How a Nanobody Meets a Helical, Charge-Studded Surface: Substitutions on a DUF86 Domain Protein

The surface in question is mostly helix, with a short stretch of loop at one edge. Oily side chains, among them methionine, valine, leucine and isoleucine, lie close to lysines, arginines, aspartates and glutamates, so a binder here has to satisfy grease and charge at once. The target is a DUF86 domain-containing protein, and the sequence shown may be one domain of it. The binder is a nanobody, a single antibody domain that reaches its target mainly through three loops, CDR1, CDR2 and CDR3.

Target sequence: MKRDYKLFIKDILECIARIDEFIKGIDFDKFVQDDKTSSAVVRKIEIIGEATKNIPKHIRQRYKDVPWSDMAKMRDKITHFYFGIDYEVVWKVIKERLPEIKPIIHKILDEMEE

Starting nanobody sequence: EVQLVESGGGLVQAGGSLRLSCAASGRTSSILFIGWFRQAPGKERTFVARIGWVTGRTYYADSVKGRFTISRDNAKNTVYLQMNSLKPEDTAIYYCAARVGFNFDDEPDYWGQGTQVTVSS

Residues are numbered sequentially along each chain, not by an antibody scheme. The structures and the changes in binding described here are all a computer model's predictions; none of them was measured.

In the starting model, the binder's CDR1 lies over target residues K64 and D65 and reaches E100 and I101. Its CDR2 runs along E96, E100, P103 and I104. Its CDR3 covers the oily ground around M71, M74 and V93, with the target's D70, K92 and R97 nearby. Each step below tries one substitution on the current lead, the best design so far, and a substitution is carried forward only if it improves on that lead. The starting design is the first lead.

Step 1 is V100→H, in CDR3. The binder's V100 makes only a glancing contact with the target's P67. What happens when this small oily side chain becomes a larger, more polar ring?

Prediction: the substitution is predicted to be harmful, and the starting design stays the current lead. The model no longer finds a dependable placement for the nanobody. V100 had so little contact to lose that the contacts don't explain the result.

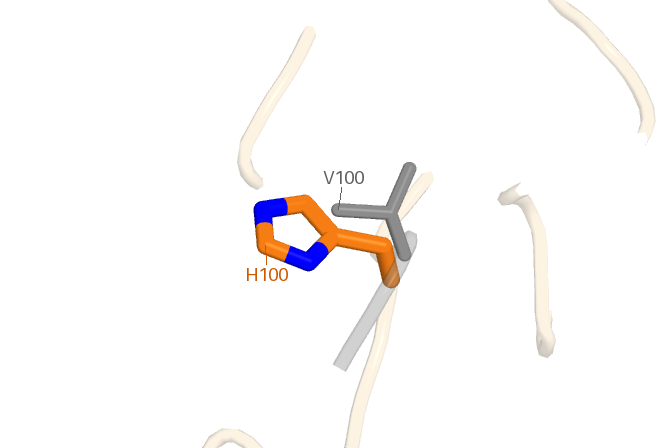
Close-up of V100→H, with the old side chain in gray and the new one in orange; no target residue, which would be blue, is close enough to be drawn. Here and below, any dashes link polar atoms that lie close in one sampled model; the text goes by what most predictions agree on, which may be fewer bonds.

Step 2 is T55→G, in CDR2. The binder's T55 packs against the target's E100 and hydrogen-bonds to it, with a further hydrogen bond from its backbone. Can glycine, which has no side chain beyond a hydrogen, hold this place?

Prediction: T55→G is predicted to be very harmful, so the lead is unchanged. No reliable pose remains. A likely reason is that glycine can offer E100 neither the packing nor the side-chain hydrogen bonding that threonine can.

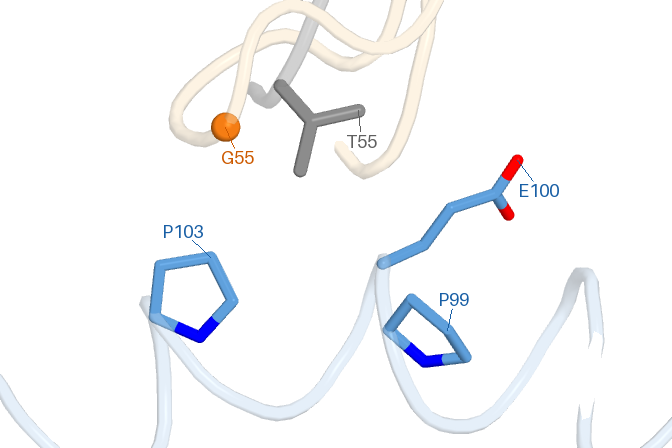
Close-up of T55→G with target residues P99, E100 and P103.

Step 3 is R50→N, also in CDR2. The binder's R50 forms a salt bridge with the target's E96, but it also sits near R97, which carries the same positive charge. Does replacing it with a shorter, neutral side chain cost more than it relieves?

Prediction: this one is predicted to be helpful, and R50→N enters the current lead. N50 has no steady contact with the target. Elsewhere, the binder's R27 loses its hydrogen bond to the backbone of K64, and L32 packs on P67 instead of E100. Relief from the like charge at R97 may outweigh the lost salt bridge, though that is an inference.

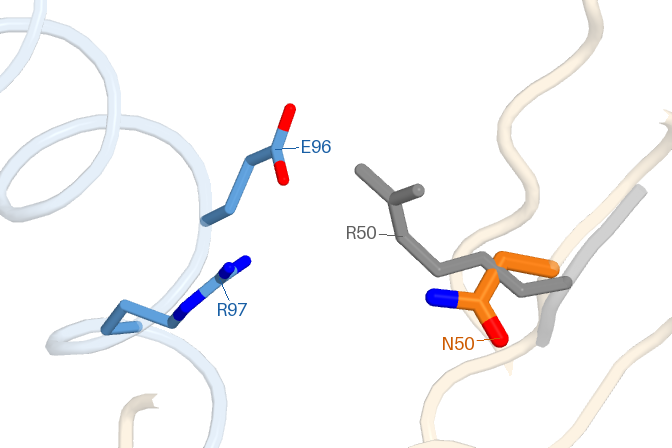
Close-up of R50→N with target residues E96 and R97.

Step 4 is F33→P, in CDR1. The binder's F33 lays its aromatic ring against the target's E96, R97 and E100. Would the smaller, more rigid proline serve as well?

Prediction: no; the substitution is predicted to be very harmful and is dropped. The model loses confidence in where the nanobody sits. Proline lacks the broad aromatic face of phenylalanine, which probably matters against these three long side chains.

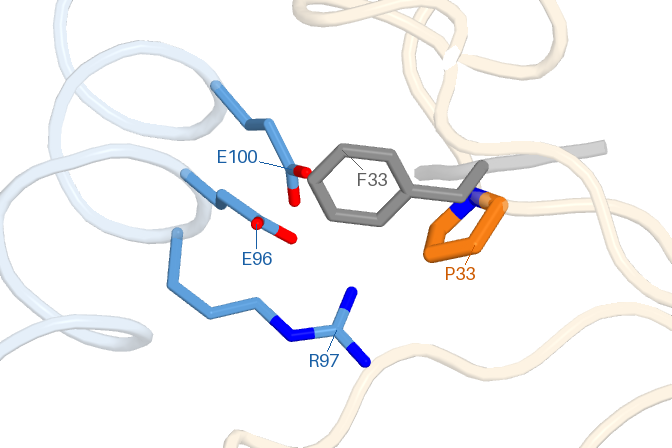
Close-up of F33→P with target residues E96, R97 and E100.

Step 5 is S29→W, in CDR1. The binder's S29 hydrogen-bonds to the target's D65. What follows if that small polar residue becomes the largest aromatic one?

Prediction: S29→W is predicted to be helpful, and it joins R50→N in the current lead. The hydrogen bond goes, and W29 packs on both K64 and D65 instead. The likely gain is the much larger surface that tryptophan can lay against the two.

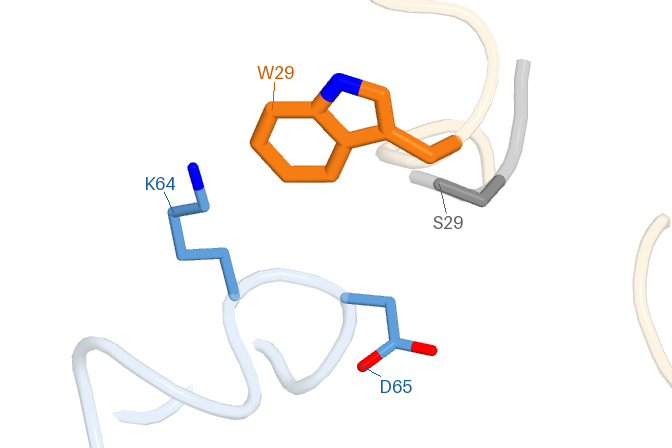
Close-up of S29→W with target residues K64 and D65.

Step 6 is Y59→Q, in CDR2. The binder's Y59 packs against the target's E96. Glutamine is also polar and fairly long, but it has no ring. Is that enough?

Prediction: losing the tyrosine is predicted to be very harmful, and the lead keeps Y59. No trustworthy pose is found with Q59. The missing aromatic surface beside E96 is a reasonable suspect.

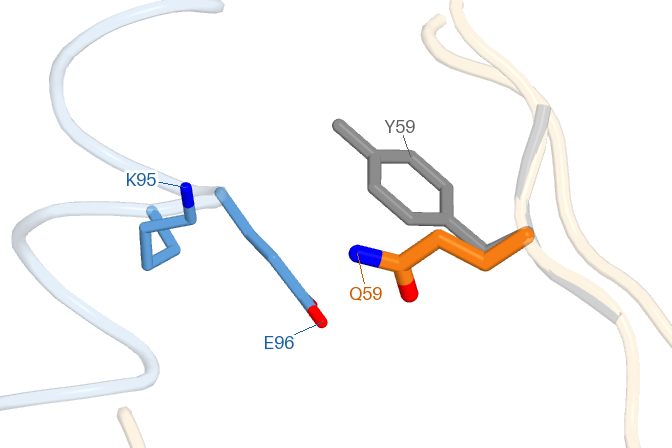
Close-up of Y59→Q, the variant laid onto the earlier design's pose, with target residues K95 and E96.

Step 7 is W29→D, which returns to the CDR1 position changed in step 5. The binder's W29 now packs on the target's K64 and D65. Aspartate is small and negative, so it could attract the first of these and repel the second. Which effect prevails?

Prediction: the change is predicted to be very harmful, and W29 stays in the current lead. The model cannot place the variant with confidence. Aspartate gives up the tryptophan's packing surface and brings a like charge near D65, and either could contribute.

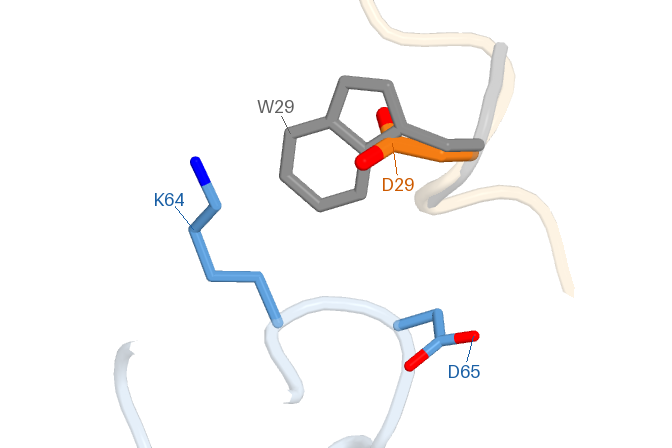
Close-up of W29→D, the variant laid onto the earlier design's pose, with target residues K64 and D65.

Step 8 is F104→D, in CDR3. The binder's F104 packs on the target's D70, M74, K77 and V93. Could a negative charge make use of K77 here?

Prediction: F104→D is predicted to be very harmful, and the lead stands. The confident pose disappears. Whatever K77 might offer, a charged side chain is a poor match for oily M74 and V93, and it shares its charge with D70.

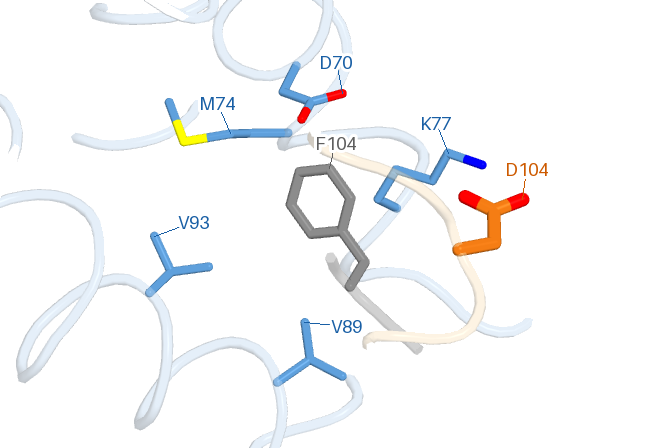
Close-up of F104→D, the variant laid onto the earlier design's pose, with target residues D70, M74, K77, V89 and V93.

Step 9 is N103→S, in CDR3. In the current lead, the binder's N103 has only slight contact with the target's D70 and R97. Does trimming it to serine, still polar but smaller, make any difference?

Prediction: it does, and the substitution is predicted to be very harmful, leaving the lead as it was. The model gives no pose worth relying on. Such slight contacts don't account for so large an effect.

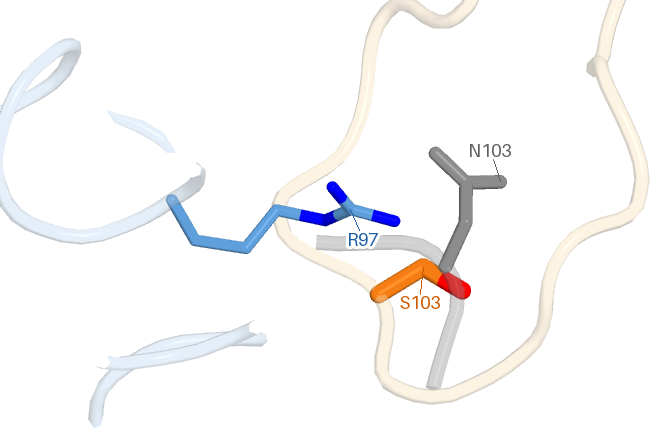
Close-up of N103→S with target residue R97.

Step 10 is F33→E, a second try at the CDR1 position tested with proline. The binder's F33 still packs on the target's E96, R97 and E100. Glutamate could pair with R97, but it would also face two glutamates. How does that balance fall?

Prediction: F33→E is predicted to be very harmful, and F33 remains. Again the placement becomes unreliable. The loss of the aromatic ring is common to both failed replacements, and here repulsion from E96 and E100 may add to it.

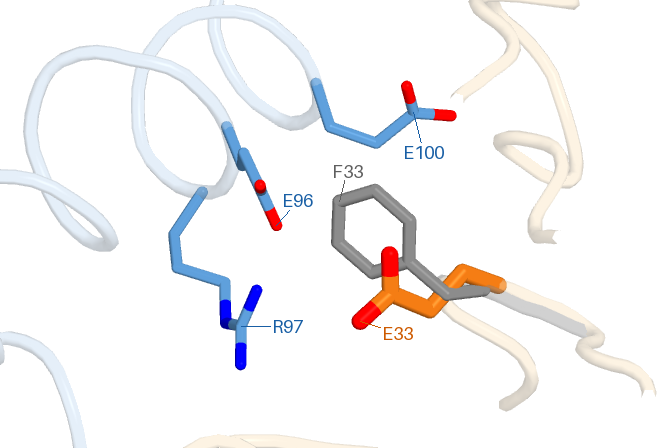
Close-up of F33→E, the variant laid onto the earlier design's pose, with target residues E96, R97 and E100.

Step 11 is F102→I, in CDR3. The binder's F102 has the widest reach of any residue in the interface: it packs on the target's P67, D70, M71, M74, R97, L98 and I101, and its backbone hydrogen-bonds to D70 and R97. Can isoleucine, oily but without a ring, fill the same space?

Prediction: the exchange is predicted to be very harmful, and the current lead is kept. No confident arrangement survives. Isoleucine is greasy enough, so the likelier shortfall is in size and aromatic surface.

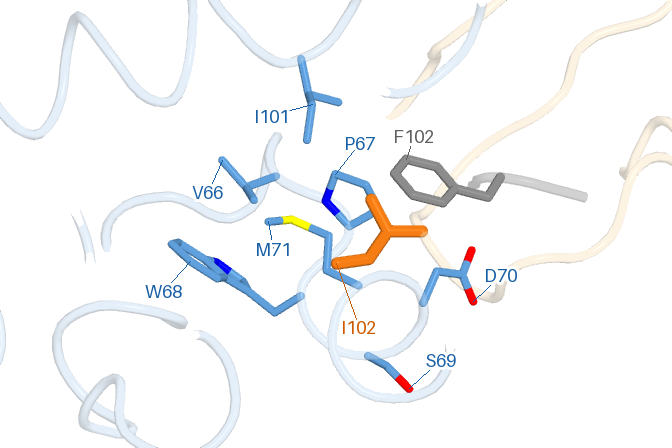
Close-up of F102→I, the variant laid onto the earlier design's pose, with target residues V66, P67, W68, S69, D70, M71 and I101.

Step 12 is R99→E, in CDR3. The binder's R99 sits close to the target's R97, positive beside positive. What does reversing the binder's charge do?

Prediction: R99→E is predicted to be helpful, and it is carried forward with R50→N and S29→W. E99 forms a salt bridge with R97, so a probable repulsion becomes an attraction. The surroundings shift too: the backbone of N103 gains a hydrogen bond to K92, while F102 loses its backbone hydrogen bond to R97 and D106 loses its salt bridge with R97.

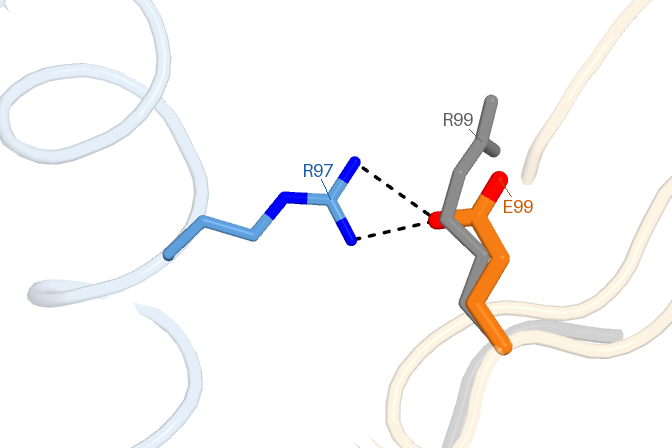
Close-up of R99→E with target residue R97.

Step 13 is N103→S once more, now with E99 in place. The binder's N103 currently hydrogen-bonds through its backbone to the target's K92. Since serine has a backbone too, does the substitution fare differently in this setting?

Prediction: it is still predicted to be harmful, though less severely than before, and N103 stays. S103 keeps the backbone hydrogen bond to K92, and F102 even regains one to R97. The listed contacts therefore don't explain the decline.

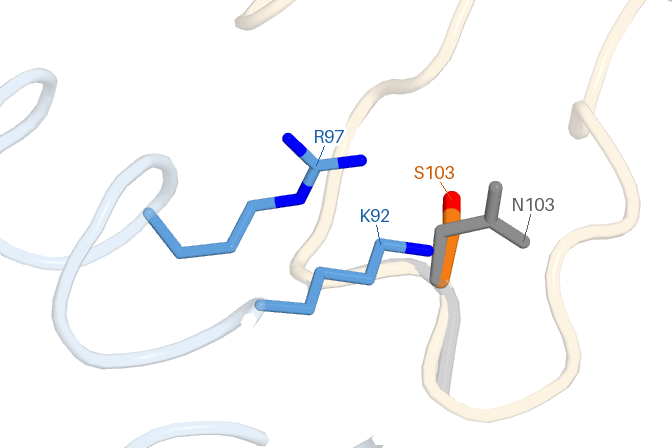
Close-up of N103→S with target residues K92 and R97.

Step 14 is F102→L, in CDR3. In the current lead, the binder's F102 packs on the target's P67, D70, M71, M74, V93, R97, L98 and I101, with a backbone hydrogen bond to D70. Leucine is oily and flexible. Does it cover enough of this ground?

Prediction: F102→L is predicted to be very harmful, so the lead does not move. This time the new contacts can be seen. L102 still packs on P67, D70, M71, M74 and R97, and its backbone bonds to both D70 and R97, but it no longer packs on V93, L98 or I101. The binder's V54 also loses its packing on E100. Leucine's smaller side chain probably leaves part of the oily surface uncovered.

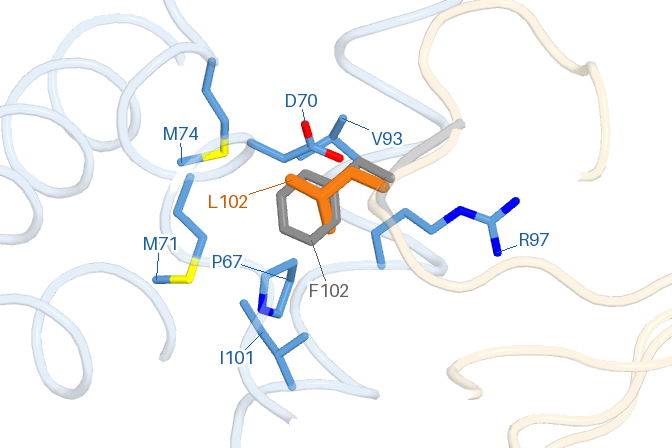
Close-up of F102→L with target residues P67, D70, M71, M74, V93, R97 and I101.

Step 15 is T55→F, in CDR2. The binder's T55 bonds to the target's E100 as before, and it now packs on P103 as well as E100. Glycine was too little here; is a large aromatic ring better?

Prediction: the bulkier residue is predicted to be very harmful too, and T55 is retained. The model finds no secure pose. Phenylalanine, like glycine, has no side-chain group that can hydrogen-bond to E100, which may be what the two failures share.

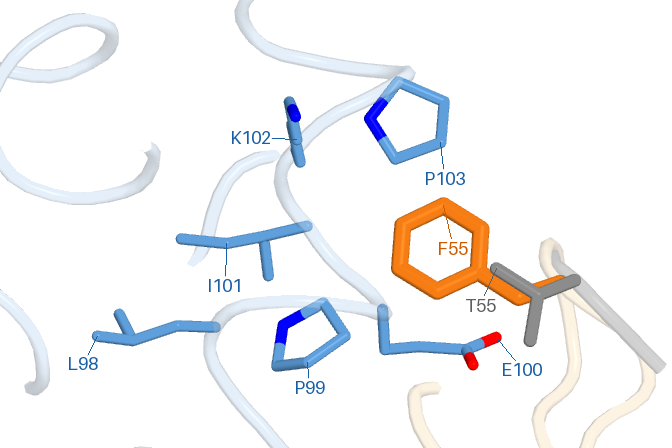
Close-up of T55→F, the variant laid onto the earlier design's pose, with target residues L98, P99, E100, I101, K102 and P103.

Step 16 is L32→Y, in CDR1. The binder's L32 packs on the target's P67 and I101. Would tyrosine's larger ring, with its polar hydroxyl, improve the fit?

Prediction: L32→Y is predicted to be very harmful, and the lead keeps its leucine. The nanobody's position is no longer predicted with confidence. The extra bulk or the added polarity may suit these two oily neighbors badly, and one variant cannot separate them.

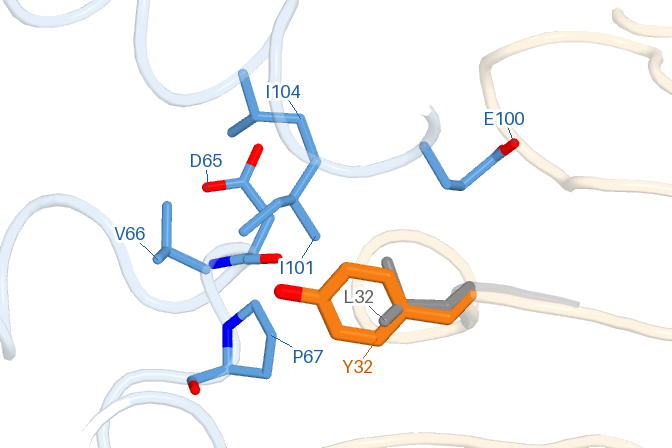
Close-up of L32→Y, the variant laid onto the earlier design's pose, with target residues D65, V66, P67, E100, I101 and I104.

Step 17 is F102→Y, in CDR3. The binder's F102 has the same broad contacts as in step 14. Tyrosine keeps the ring and adds one hydroxyl. Is the ring alone what counts?

Prediction: apparently not, since this substitution is predicted to be very harmful and F102 holds its place. No dependable pose results. A polar hydroxyl is probably unwelcome among side chains as oily as M71, M74 and V93.

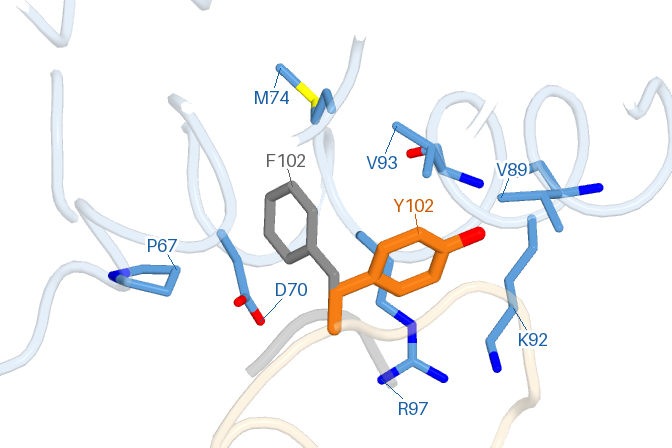
Close-up of F102→Y, the variant laid onto the earlier design's pose, with target residues P67, D70, M74, V89, K92, V93 and R97.

Step 18 is W53→H, in CDR2. The binder's W53 touches the target through a backbone hydrogen bond to E100. Does it matter which side chain the position carries?

Prediction: W53→H is predicted to be harmless, neither better nor worse to any meaningful degree, so the current lead keeps W53. H53 makes the same backbone hydrogen bond, while L32 moves its packing from P67 to E100. The likely reason is that the main contact here doesn't depend on the side chain.

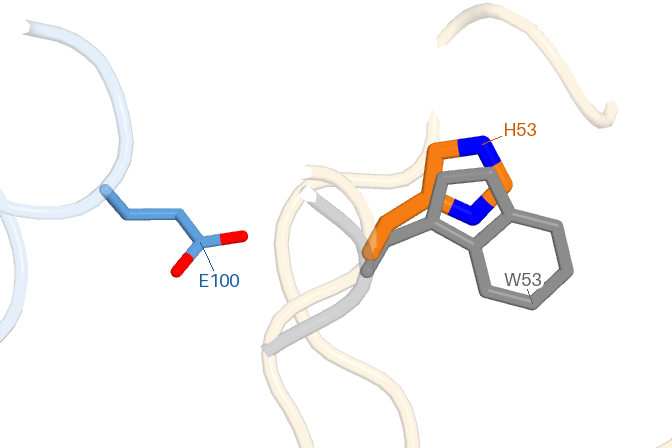
Close-up of W53→H with target residue E100.

Step 19 is F102→V, in CDR3. The binder's F102 still spans the oily patch and bonds through its backbone to the target's D70. Can valine, smaller again than leucine or isoleucine, stand in?

Prediction: valine is predicted to be very harmful, and the lead is unchanged. The confident pose is lost. As with the other ringless replacements, too little side chain is probably left to cover the patch.

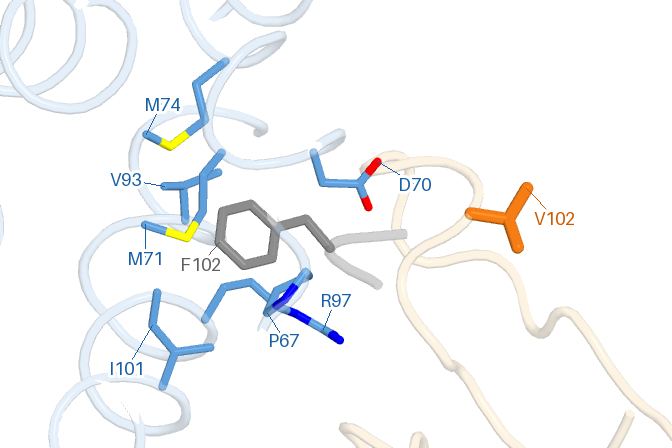
Close-up of F102→V, the variant laid onto the earlier design's pose, with target residues P67, D70, M71, M74, V93, R97 and I101.

The best design overall is the lead set at step 12, which carries S29→W/R50→N/R99→E. Its binding is predicted to be far stronger than that of the starting nanobody, and the model is moderately confident in its interface.

Final nanobody sequence: EVQLVESGGGLVQAGGSLRLSCAASGRTWSILFIGWFRQAPGKERTFVANIGWVTGRTYYADSVKGRFTISRDNAKNTVYLQMNSLKPEDTAIYYCAAEVGFNFDDEPDYWGQGTQVTVSS

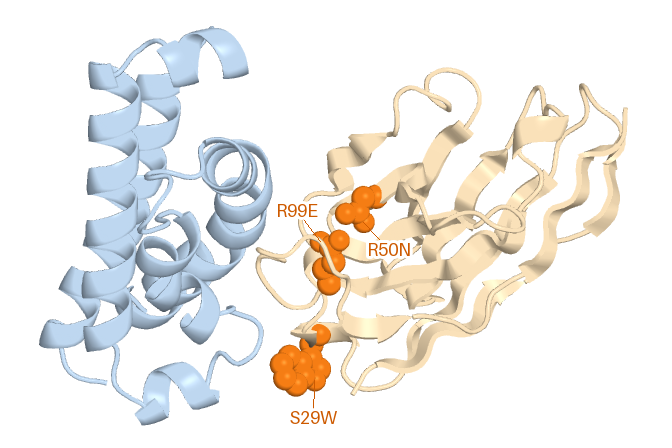
The whole final complex, with the target in pale blue, the binder in pale orange, and the side chains that differ from the start as orange spheres.

What does this target want from a binder? The predictions favor a phenylalanine at binder position 102 above all, spread over P67, M71, M74, V93, L98 and I101. Isoleucine, leucine, valine and tyrosine all fail there, which suggests a need for a ring that is both full-sized and free of polar groups. Position 104 also favors phenylalanine over a charge, beside M74 and V93. Aromatic residues are favored at 33 and 59, near E96, and leucine is favored over tyrosine at 32, against P67 and I101.

Threonine suits position 55, where it can both pack on E100 and hydrogen-bond to it; glycine and phenylalanine do not. Position 53 tolerates tryptophan or histidine, since its backbone makes the contact. Asparagine is preferred to serine at 103, and valine to histidine at 100, for reasons the contacts leave open.

Charge deserves a check against each neighbor. Near R97, the predictions favor a glutamate at 99 and a neutral asparagine at 50, even at the price of a salt bridge to E96. Beside K64 and D65, a broad tryptophan at 29 is favored over serine, and aspartate should be avoided. The general lesson is to cover the oily patch with unbroken aromatic surface, to place negative charge where R97 can meet it, and to keep binder arginines away from that same residue.